Design review of a nanobody against a betaproteobacterial metallophosphoesterase family protein

The target was a metallophosphoesterase family protein from Betaproteobacteria, possibly a single domain of it. The modelled site consisted mostly of loops, along with parts of strands and helices.

Target sequence: MRIALISDIHGNLAALEAVAGDLRHRGVDQVVNLGDSVSGPLLPLETAQYIMAKGWWSLAGNHERQILNHGPERRSASDEYAHSQLTAKEFAWLQSLPPSISLTAEVFLCHGTPSSDTASGNSRGRRCQGRQP

Starting nanobody (VHH) sequence: QVQLVESGGGLVQAGGSLRLSCAASGRGISERVMAWFRQAPGKEREFVAAVRESVLMVYADSVKGRFTISRDNAKNTVFLQMNSLKPEDTAVYYCAAGTRKDSFYGSPDYYYWGQGTQVTVSS

The two are predicted to dock like this:
């Protein structure tokens, strides 16, 4: 099984469509989106809708959490633009995104390093696959 | 149609373990996202774990490190191994099946549900 990791789309639908075409040409079986999908100045809504229609499992990155949890004074311009463009459906999707996805029992996919606090998961002896080009 | 039948629930002491099974029948089971949800008395149904392609898994924060979801596509069976059980894990556990396009969270993304199996963790 061949799994592709994508990340940091930042609302760039044209780039995402080109990547998706390339992944299809390469015979990739599964795609996992590592987050920071919609925060950007281009096409946040259309990018979210594209990812949702593809059914790619996705992580919440920093910008997804900031879009959901920060008020307008704390959101960056790109986060605020994305927030203004998304509808209730896309917000529900963002709210559904996990901070990590396990690949086998020993590998975690996450947007950054695993959390080390006691309220979150376990970081002992496990590897987190971060953002990669 | 898809039919899902859970088994393996029961009474267990805190700190103990249980293994739930979900026998699935119907077309395209191996292509579906399979999940476990649970519902404690007086609470809303909540997500526990989901598996895609037998290799991609996601867990609710409350069960990470204690529960393991897996599937055997040859037998159309999904498992939930529950270790280090706590009284807060007491609930009816439901197996659910979605499509390859569905998210692994929330009840609206799953069209097929089992009848549930009771798990009771005594303190």
């Amino acid at each position: 099984m061949r799994i592709a990791l994508i990340s940091d789309i930042h609302g760039n639908l044209a780039a995402l469509e080109a990547v998706a075409g390339d992944l299809r040409h390469r015979g990739v079986d599964q795609v996992v989106n590592l987050g920071d999908s919609v925060s950007g100045p281009l096409l946040p809504l259309e990018t979210a809708q594209y990812i949702m229609a593809k059914g790619w499992w996705s992580l919440a990155g920093n910008h997804e959490r900031q879009i959901l949890n920060h008020g307008p004074e704390r959101r960056s311009a790109s986060d605020e633009y994305a927030h203004s463009q998304l509808t209730a459906k896309e917000f529900a999707w963002l709210q559904s995104l996990p901070p990590s996805i396990s690949l086998t029992a020993e590998v975690f996919l996450c947007h950054g390093t695993p959390s080390s606090d006691t309220a979150s998961g376990n970081s002992r002896g496990r590897r987190c696959q971060g953002r990669q080009p | 149609q898809v039919q899902l039948v859970e088994s393996g629930g029961g009474l267990v002491q805190a700190g103990g373990s249980l293994r739930l099974s979900c026998a699935a029948s119907g077309r395209g089971i191996s292509e579906r996202v399979m999940a476990w949800f649970r519902q404690a008395p007086g609470k809303e149904r909540e997500f526990v774990a989901a598996v895609r392609e037998s290799v991609l898994m996601v867990y609710a924060d409350s069960v990470k490190g204690r529960f393991t979801i897996s599937r055997d596509n040859a037998k159309n069976t999904v498992f939930l191994q529950m270790n280090s059980l706590k009284p807060e894990d007491t609930a009816v556990y439901y197996c659910a099946a979605g499509t390859r396009k569905d998210s692994f969270y929330g009840s609206p993304d799953y069209y097929y549900w089992g009848q549930g199996t009771q798990v009771t963790v005594s303190s």

All structures and effects on binding reported here were computed, and none was measured in an experiment. Each candidate was made from, and compared with, the parent sequence, meaning the best design at that point. Numbering runs sequentially along each chain rather than following an antibody scheme, and residues belong to the nanobody unless assigned to the target.

1. Replacing Glu53 with Met in CDR2 was predicted to weaken binding. The glutamate had rested against target Met1 and Gln30 and hydrogen-bonded to the latter, whereas the candidate could not be placed reliably. A polar side chain may suit this spot better than a hydrophobic one.

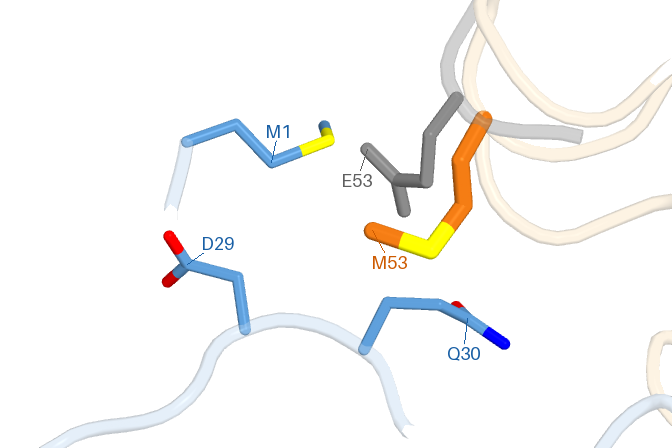
Glu53 to Met near target Met1, Asp29 and Gln30, with the old side chain gray, the new one orange and target residues blue. These views use one predicted model apiece and draw its polar contacts as dashes; only those that persist from model to model count as bonds in the text.

2. With Arg52 to Lys in CDR2, predicted affinity increased. Like arginine, lysine lay against target Trp57 and hydrogen-bonded to the backbone of target Gly55. Elsewhere, Ser103 gained a backbone hydrogen bond to target Trp57, Phe104 moved from target Pro98 to target Met52 and Trp93, and Glu53 lost its hydrogen bond to target Gln30. The benefit may have come from this rearrangement of CDR3. The candidate became the parent sequence.

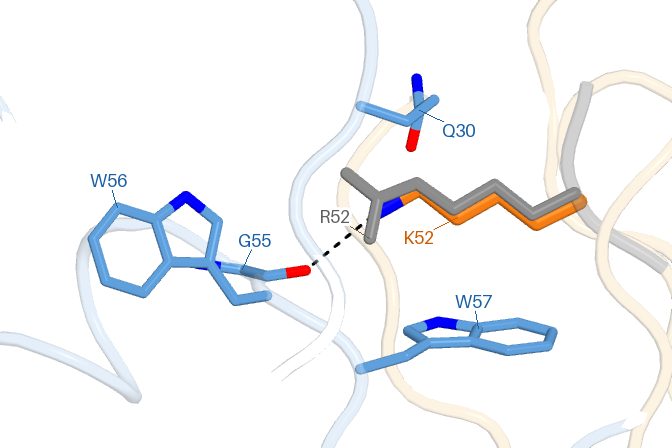
Arg52 to Lys beside target Gln30, Gly55, Trp56 and Trp57.

3. Val51 to Tyr in CDR2 underperformed badly in silico. Valine had only grazed target Trp57, and the candidate had no dependable bound position. With so little contact to lose, the likelier cause was that the large ring disturbed the shape of CDR2.

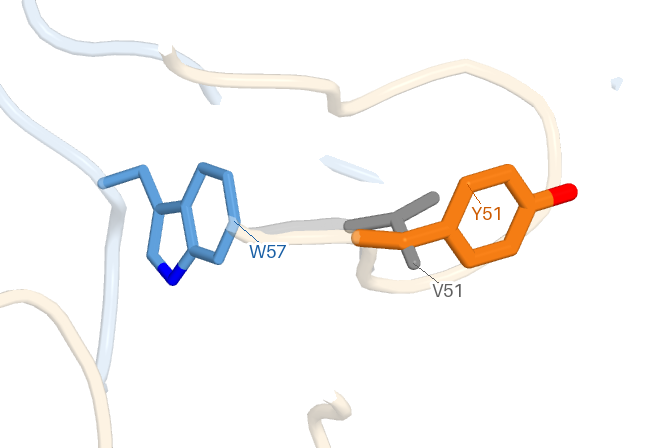
Val51 to Tyr near target Trp57, with the candidate laid onto the earlier design's pose.

4. Ala50 to Gln, also in CDR2, made the nanobody far less likely to bind, by the model. Alanine's methyl group had sat just within reach of target Trp57, and no convincing complex emerged with glutamine. There was probably too little room for a longer, polar side chain.

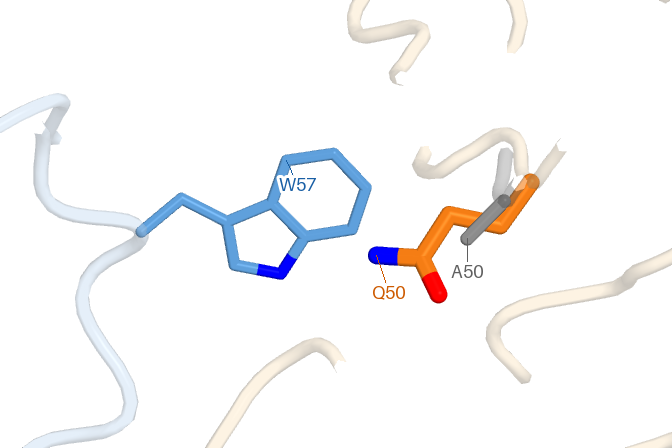
Ala50 to Gln beside target Trp57.

5. Tyr105 to Val in CDR3 left predicted affinity about the same. Tyrosine had covered target Ser96, Leu97 and Pro98, while valine met target Trp57 instead. One packing surface apparently made up for the other, and the parent sequence kept its tyrosine.

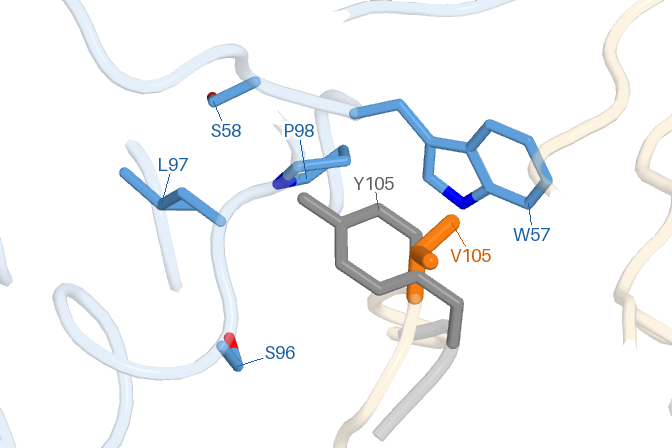
Tyr105 to Val with target Trp57, Ser58, Ser96, Leu97 and Pro98.

6. Predicted affinity decreased sharply with Leu56 to Phe in CDR2. Leucine had nestled among target Val32, Trp57, Ile101 and Leu103, and the candidate lacked a trustworthy pose. Since both side chains are hydrophobic, the rigid, bulkier ring was presumably a poor match for the shape of this patch.

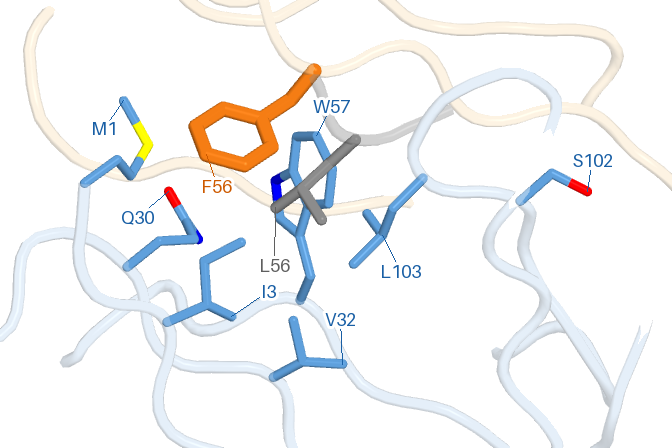
Leu56 to Phe among target residues including Val32, Trp57 and Leu103.

7. Lys52 to Arg, Leu56 to Ile and Tyr59 to Phe in CDR2, with Ser103 to Leu in CDR3, were predicted to weaken binding greatly. Lys52, Leu56 and Ser103 had all engaged target Trp57, while Tyr59 had only brushed target Ser102. The candidate's placement was uncertain. Isoleucine's different branching may have fitted the hydrophobic patch poorly, but no single replacement could be blamed.

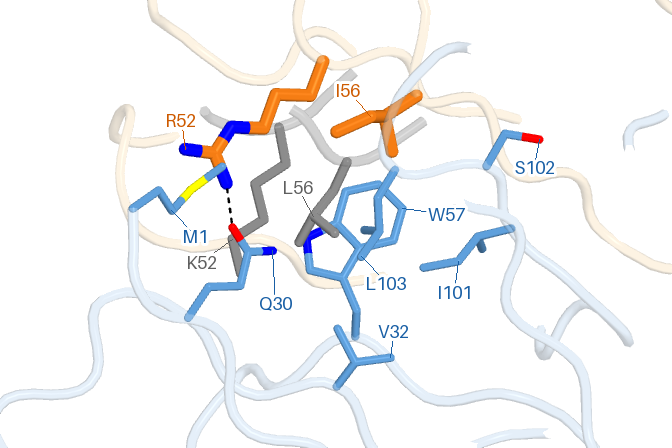
Leu56 to Ile and Lys52 to Arg near target residues including Gln30, Val32, Trp57 and Ile101.

8. Phe104 to Ile in CDR3 roughly matched the parent sequence in silico and was not kept. Phenylalanine had touched target Met52 and Trp93, whereas isoleucine leaned on target Trp57 and Pro98. Lys101 gained contact with target Gly55 and a backbone hydrogen bond to target Trp57, while Tyr105 lost target Leu97. The gains and losses seemed to cancel.

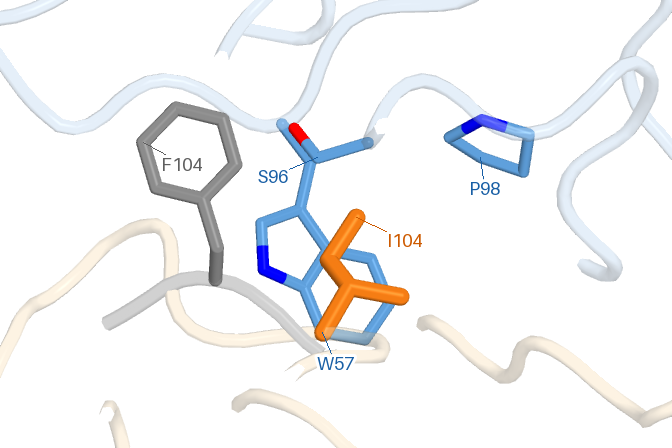
Phe104 to Ile near target Trp57, Ser96 and Pro98, with the old binder laid onto the new pose.

9. A candidate combining Lys52 to Thr, Leu56 to His and Met57 to Thr in CDR2 with Ser103 to Phe in CDR3 was much less likely to bind, by the model. Met57 had paired backbone to backbone with target Ser102, and the other three had contacted target Trp57. No reliable complex was found. Polar histidine in the hydrophobic patch was one plausible cause among several.

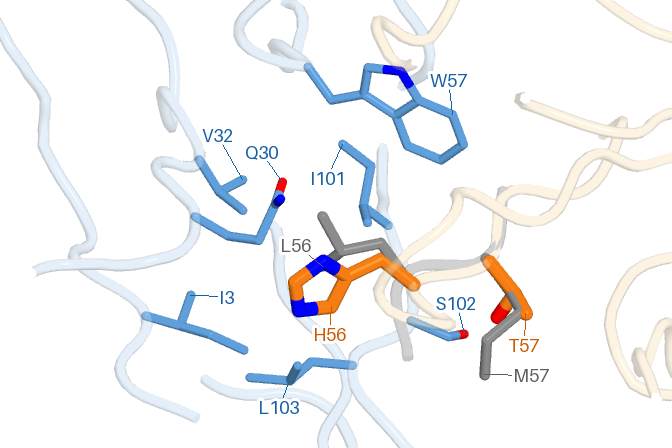
Leu56 to His and Met57 to Thr laid onto the earlier design's pose, near target residues including Val32, Trp57 and Ser102.

10. Leu56 to Val greatly decreased predicted affinity and left the bound position unresolved. Valine is shorter than leucine and branches closer to the backbone, so it probably could not span target Val32, Trp57, Ile101 and Leu103. Taken with the phenylalanine result, this suggested a narrow tolerance for size and shape.

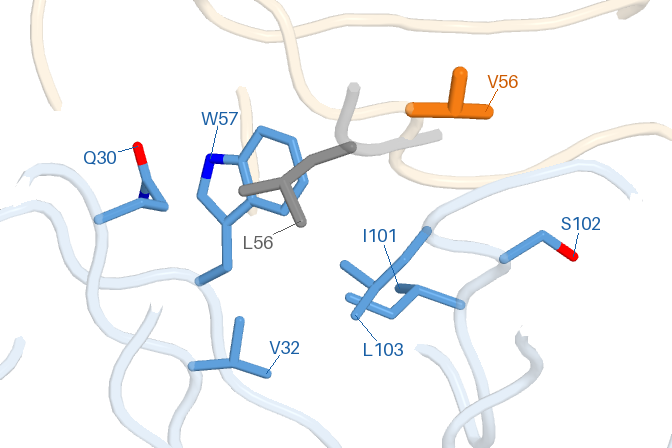
Leu56 to Val facing target residues including Val32, Trp57, Ile101 and Leu103.

11. Lys52 to Arg and Glu53 to Leu in CDR2, with Asp102 to Asn and Pro108 to Val in CDR3, underperformed in silico by a wide margin. The CDR2 pair had contacted target Met1, Gln30, Gly55 and Trp57, whereas Asp102 had only skimmed the target and Pro108 had made no lasting contact. Without a credible pose, the loss could not be traced to any one replacement.

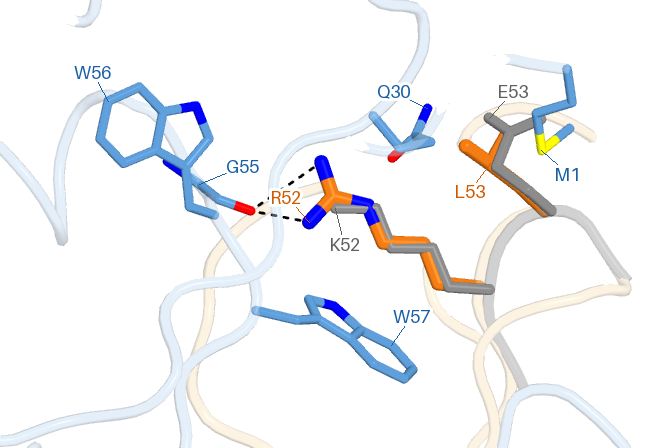
Lys52 to Arg and Glu53 to Leu with target Met1, Gln30, Gly55, Trp56 and Trp57.

12. Gly28 to Thr in CDR1, with Asp102 to Gln, Phe104 to Gly and Tyr105 to Phe in CDR3, was predicted to strengthen binding. Position 28 still made no steady contact, and Gly104 gave up the packing against target Met52 and Trp93. Phe105 kept tyrosine's contacts, adding target Trp57 and a backbone hydrogen bond to target Ser96. Gln102 formed a backbone hydrogen bond to target Trp57, while Ser103 traded its own for a bond to the backbone of target Met52. Ala50 settled against target Trp57, and Lys52 hydrogen-bonded to target Gln30. Glycine's flexibility may have let CDR3 seat more closely, though its effect was not isolated. All four replacements entered the parent sequence.

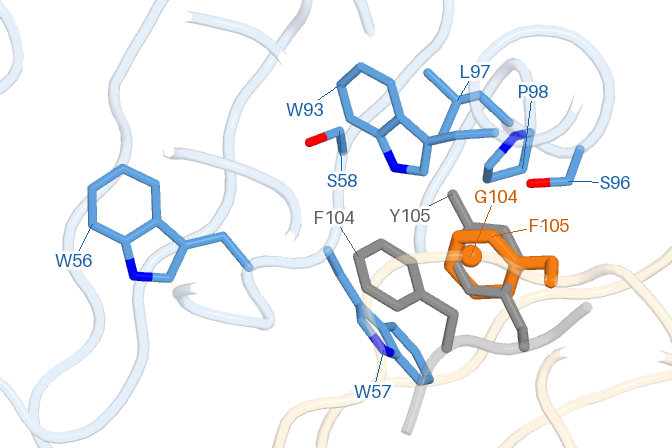
Tyr105 to Phe and Phe104 to Gly near target residues including Trp57, Trp93, Ser96 and Pro98.

13. Predicted affinity decreased with Val33 to Met in CDR1, Glu53 to Val and Met57 to Thr in CDR2, and Lys101 to Pro in CDR3. Met33 preserved contact with target Trp57, and Pro101 reached target Ser96. However, positions 53 and 57 disengaged, removing the backbone pairing with target Ser102. Val55 also lost target Met1, and Gln102 its bond to target Trp57. A loosened CDR2 probably outweighed the new contact.

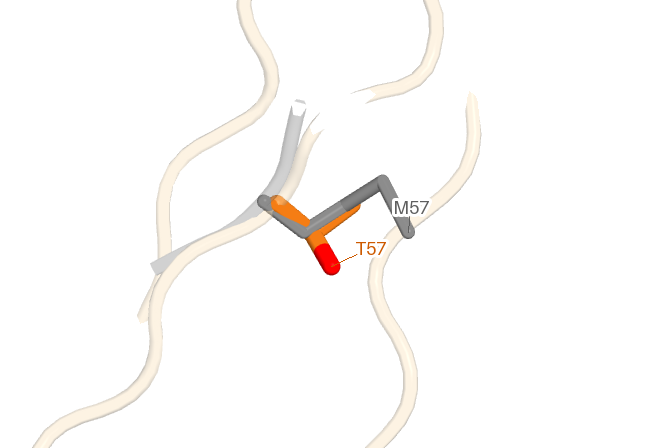
Met57 to Thr, with the old binder laid onto the new pose and no target residue close enough to draw.

14. Lys52 to Arg, Gln102 to Asp, Gly104 to Phe and Phe105 to Tyr together underperformed in silico. They restored the starting sequence apart from Thr28. Phe104 lay against target Trp57 and Pro98, but hydrogen bonds to target Gln30, Trp57, Trp93 and Ser96 disappeared, and position 105 lost target Trp57 and Leu97. The added packing apparently could not offset these losses.

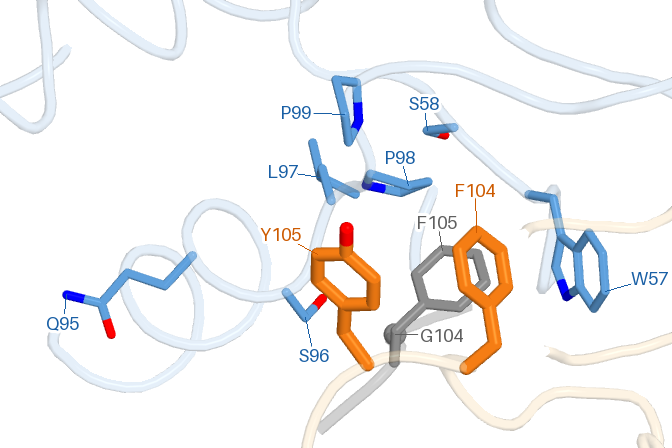
Phe105 to Tyr and Gly104 to Phe near target residues including Trp57, Ser96, Leu97 and Pro98.

15. Ser103 to Ala in CDR3 made binding less likely, by the model. Serine had touched target Met52 and Gly55, hydrogen-bonded to the backbone of target Met52, and bonded through its own backbone to target Trp93. Alanine made only a backbone hydrogen bond to target Trp57. Gln102 and Phe105 lost their backbone bonds to the target, and CDR2 contacts shifted. The serine hydroxyl therefore seemed to help position the whole CDR3 loop.

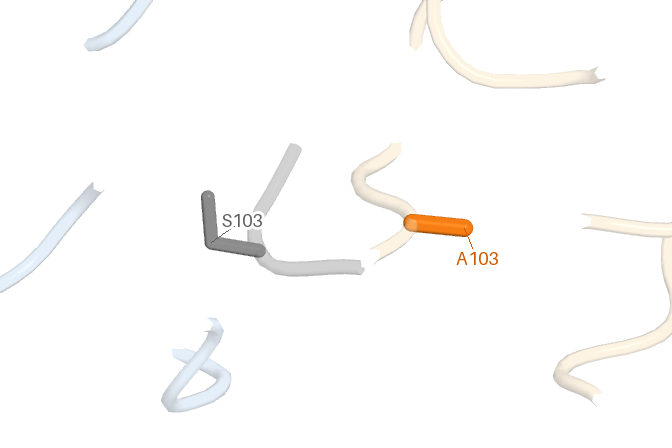
Ser103 to Ala, with the old binder laid onto the new pose and no target residue near enough to show.

16. Phe105 to Tyr alone was predicted to weaken binding severely. Tyrosine retained phenylalanine's contacts and added a hydrogen bond to the backbone of target Ser58, but Ala50 lost its packing on target Trp57 and Gln102 its bond to that residue. Accommodating the hydroxyl may have been costly in this version of CDR3, although the contacts did not explain the size of the drop.

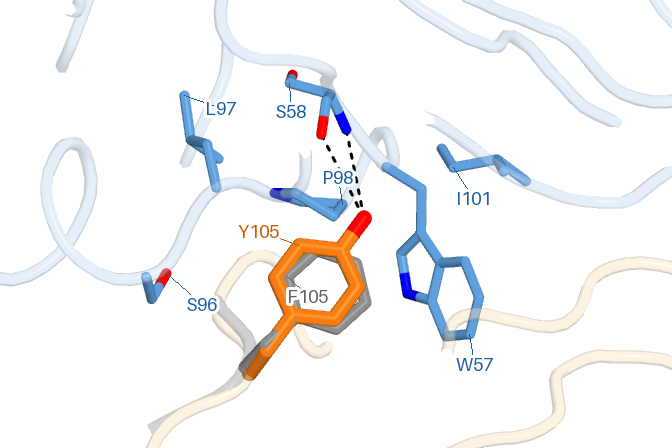
Phe105 to Tyr with target Trp57, Ser58, Ser96, Leu97, Pro98 and Ile101.

17. Tyr59 to Leu in CDR2 made little difference to predicted affinity and was not adopted. Tyrosine had made only glancing contact with target Ser102, and leucine made none that lasted, consistent with a peripheral position.

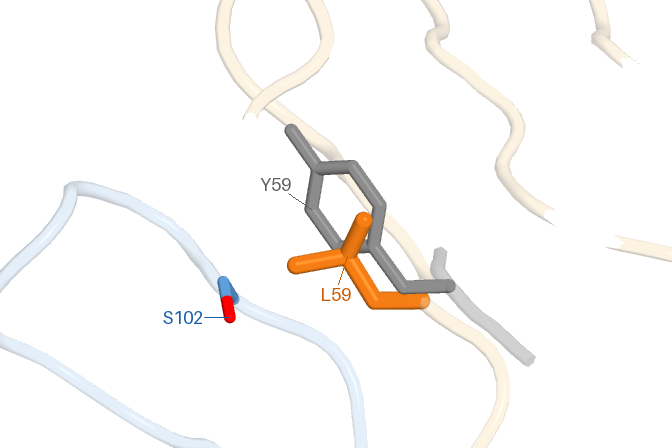
Tyr59 to Leu near target Ser102.

18. Val58 to Ala in CDR2 outperformed the parent sequence in silico and was kept. Alanine still touched target Trp57 and Pro98 but no longer reached target Ile101. Framework Asp61 gained contact with target Pro99, while Gln102 lost its bond to target Trp57. The smaller side chain may have let the neighbouring framework approach more closely.

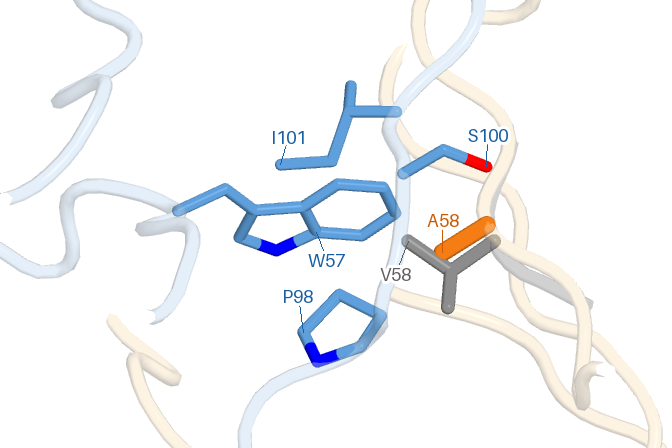
Val58 to Ala beside target Trp57, Pro98, Ser100 and Ile101.

Candidate 18 was the best overall and far outperformed the starting nanobody in silico, with moderate confidence in its modelled interface. It carried Gly28 to Thr, Arg52 to Lys, Val58 to Ala, Asp102 to Gln, Phe104 to Gly and Tyr105 to Phe.

Final sequence: QVQLVESGGGLVQAGGSLRLSCAASGRTISERVMAWFRQAPGKEREFVAAVKESVLMAYADSVKGRFTISRDNAKNTVFLQMNSLKPEDTAVYYCAAGTRKQSGFGSPDYYYWGQGTQVTVSS

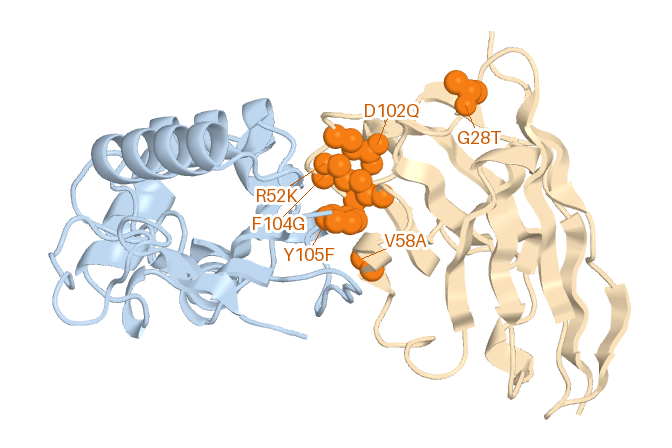
The final complex, with the target pale blue, the binder pale orange and side chains that differ from the start as orange spheres.

Overall, the predictions favored a binder that surrounded target Trp57, here with Val33, Ala50, Lys52, Leu56, Ala58 and Phe105. Val55 and Met57 supplied backbone pairing with target Thr104 and Ser102, and framework Asp61 and Lys64 extended the interface to target Pro99 and Ser100. In CDR2, the predictions favored small side chains at 50 and 58, lysine over arginine at 52, glutamate over methionine at 53, and leucine at 56 for the target's hydrophobic patch. In CDR3, they favored a hydrogen-bonding serine at 103 and, in the loop carrying Gln102 and Gly104, phenylalanine at 105. The separate value of Thr28, Gln102 and Gly104 remained unknown. The replacements most worth avoiding, by the model, were a larger or smaller side chain at 56, added bulk at 50 or 51, and tyrosine at 105 in the revised CDR3.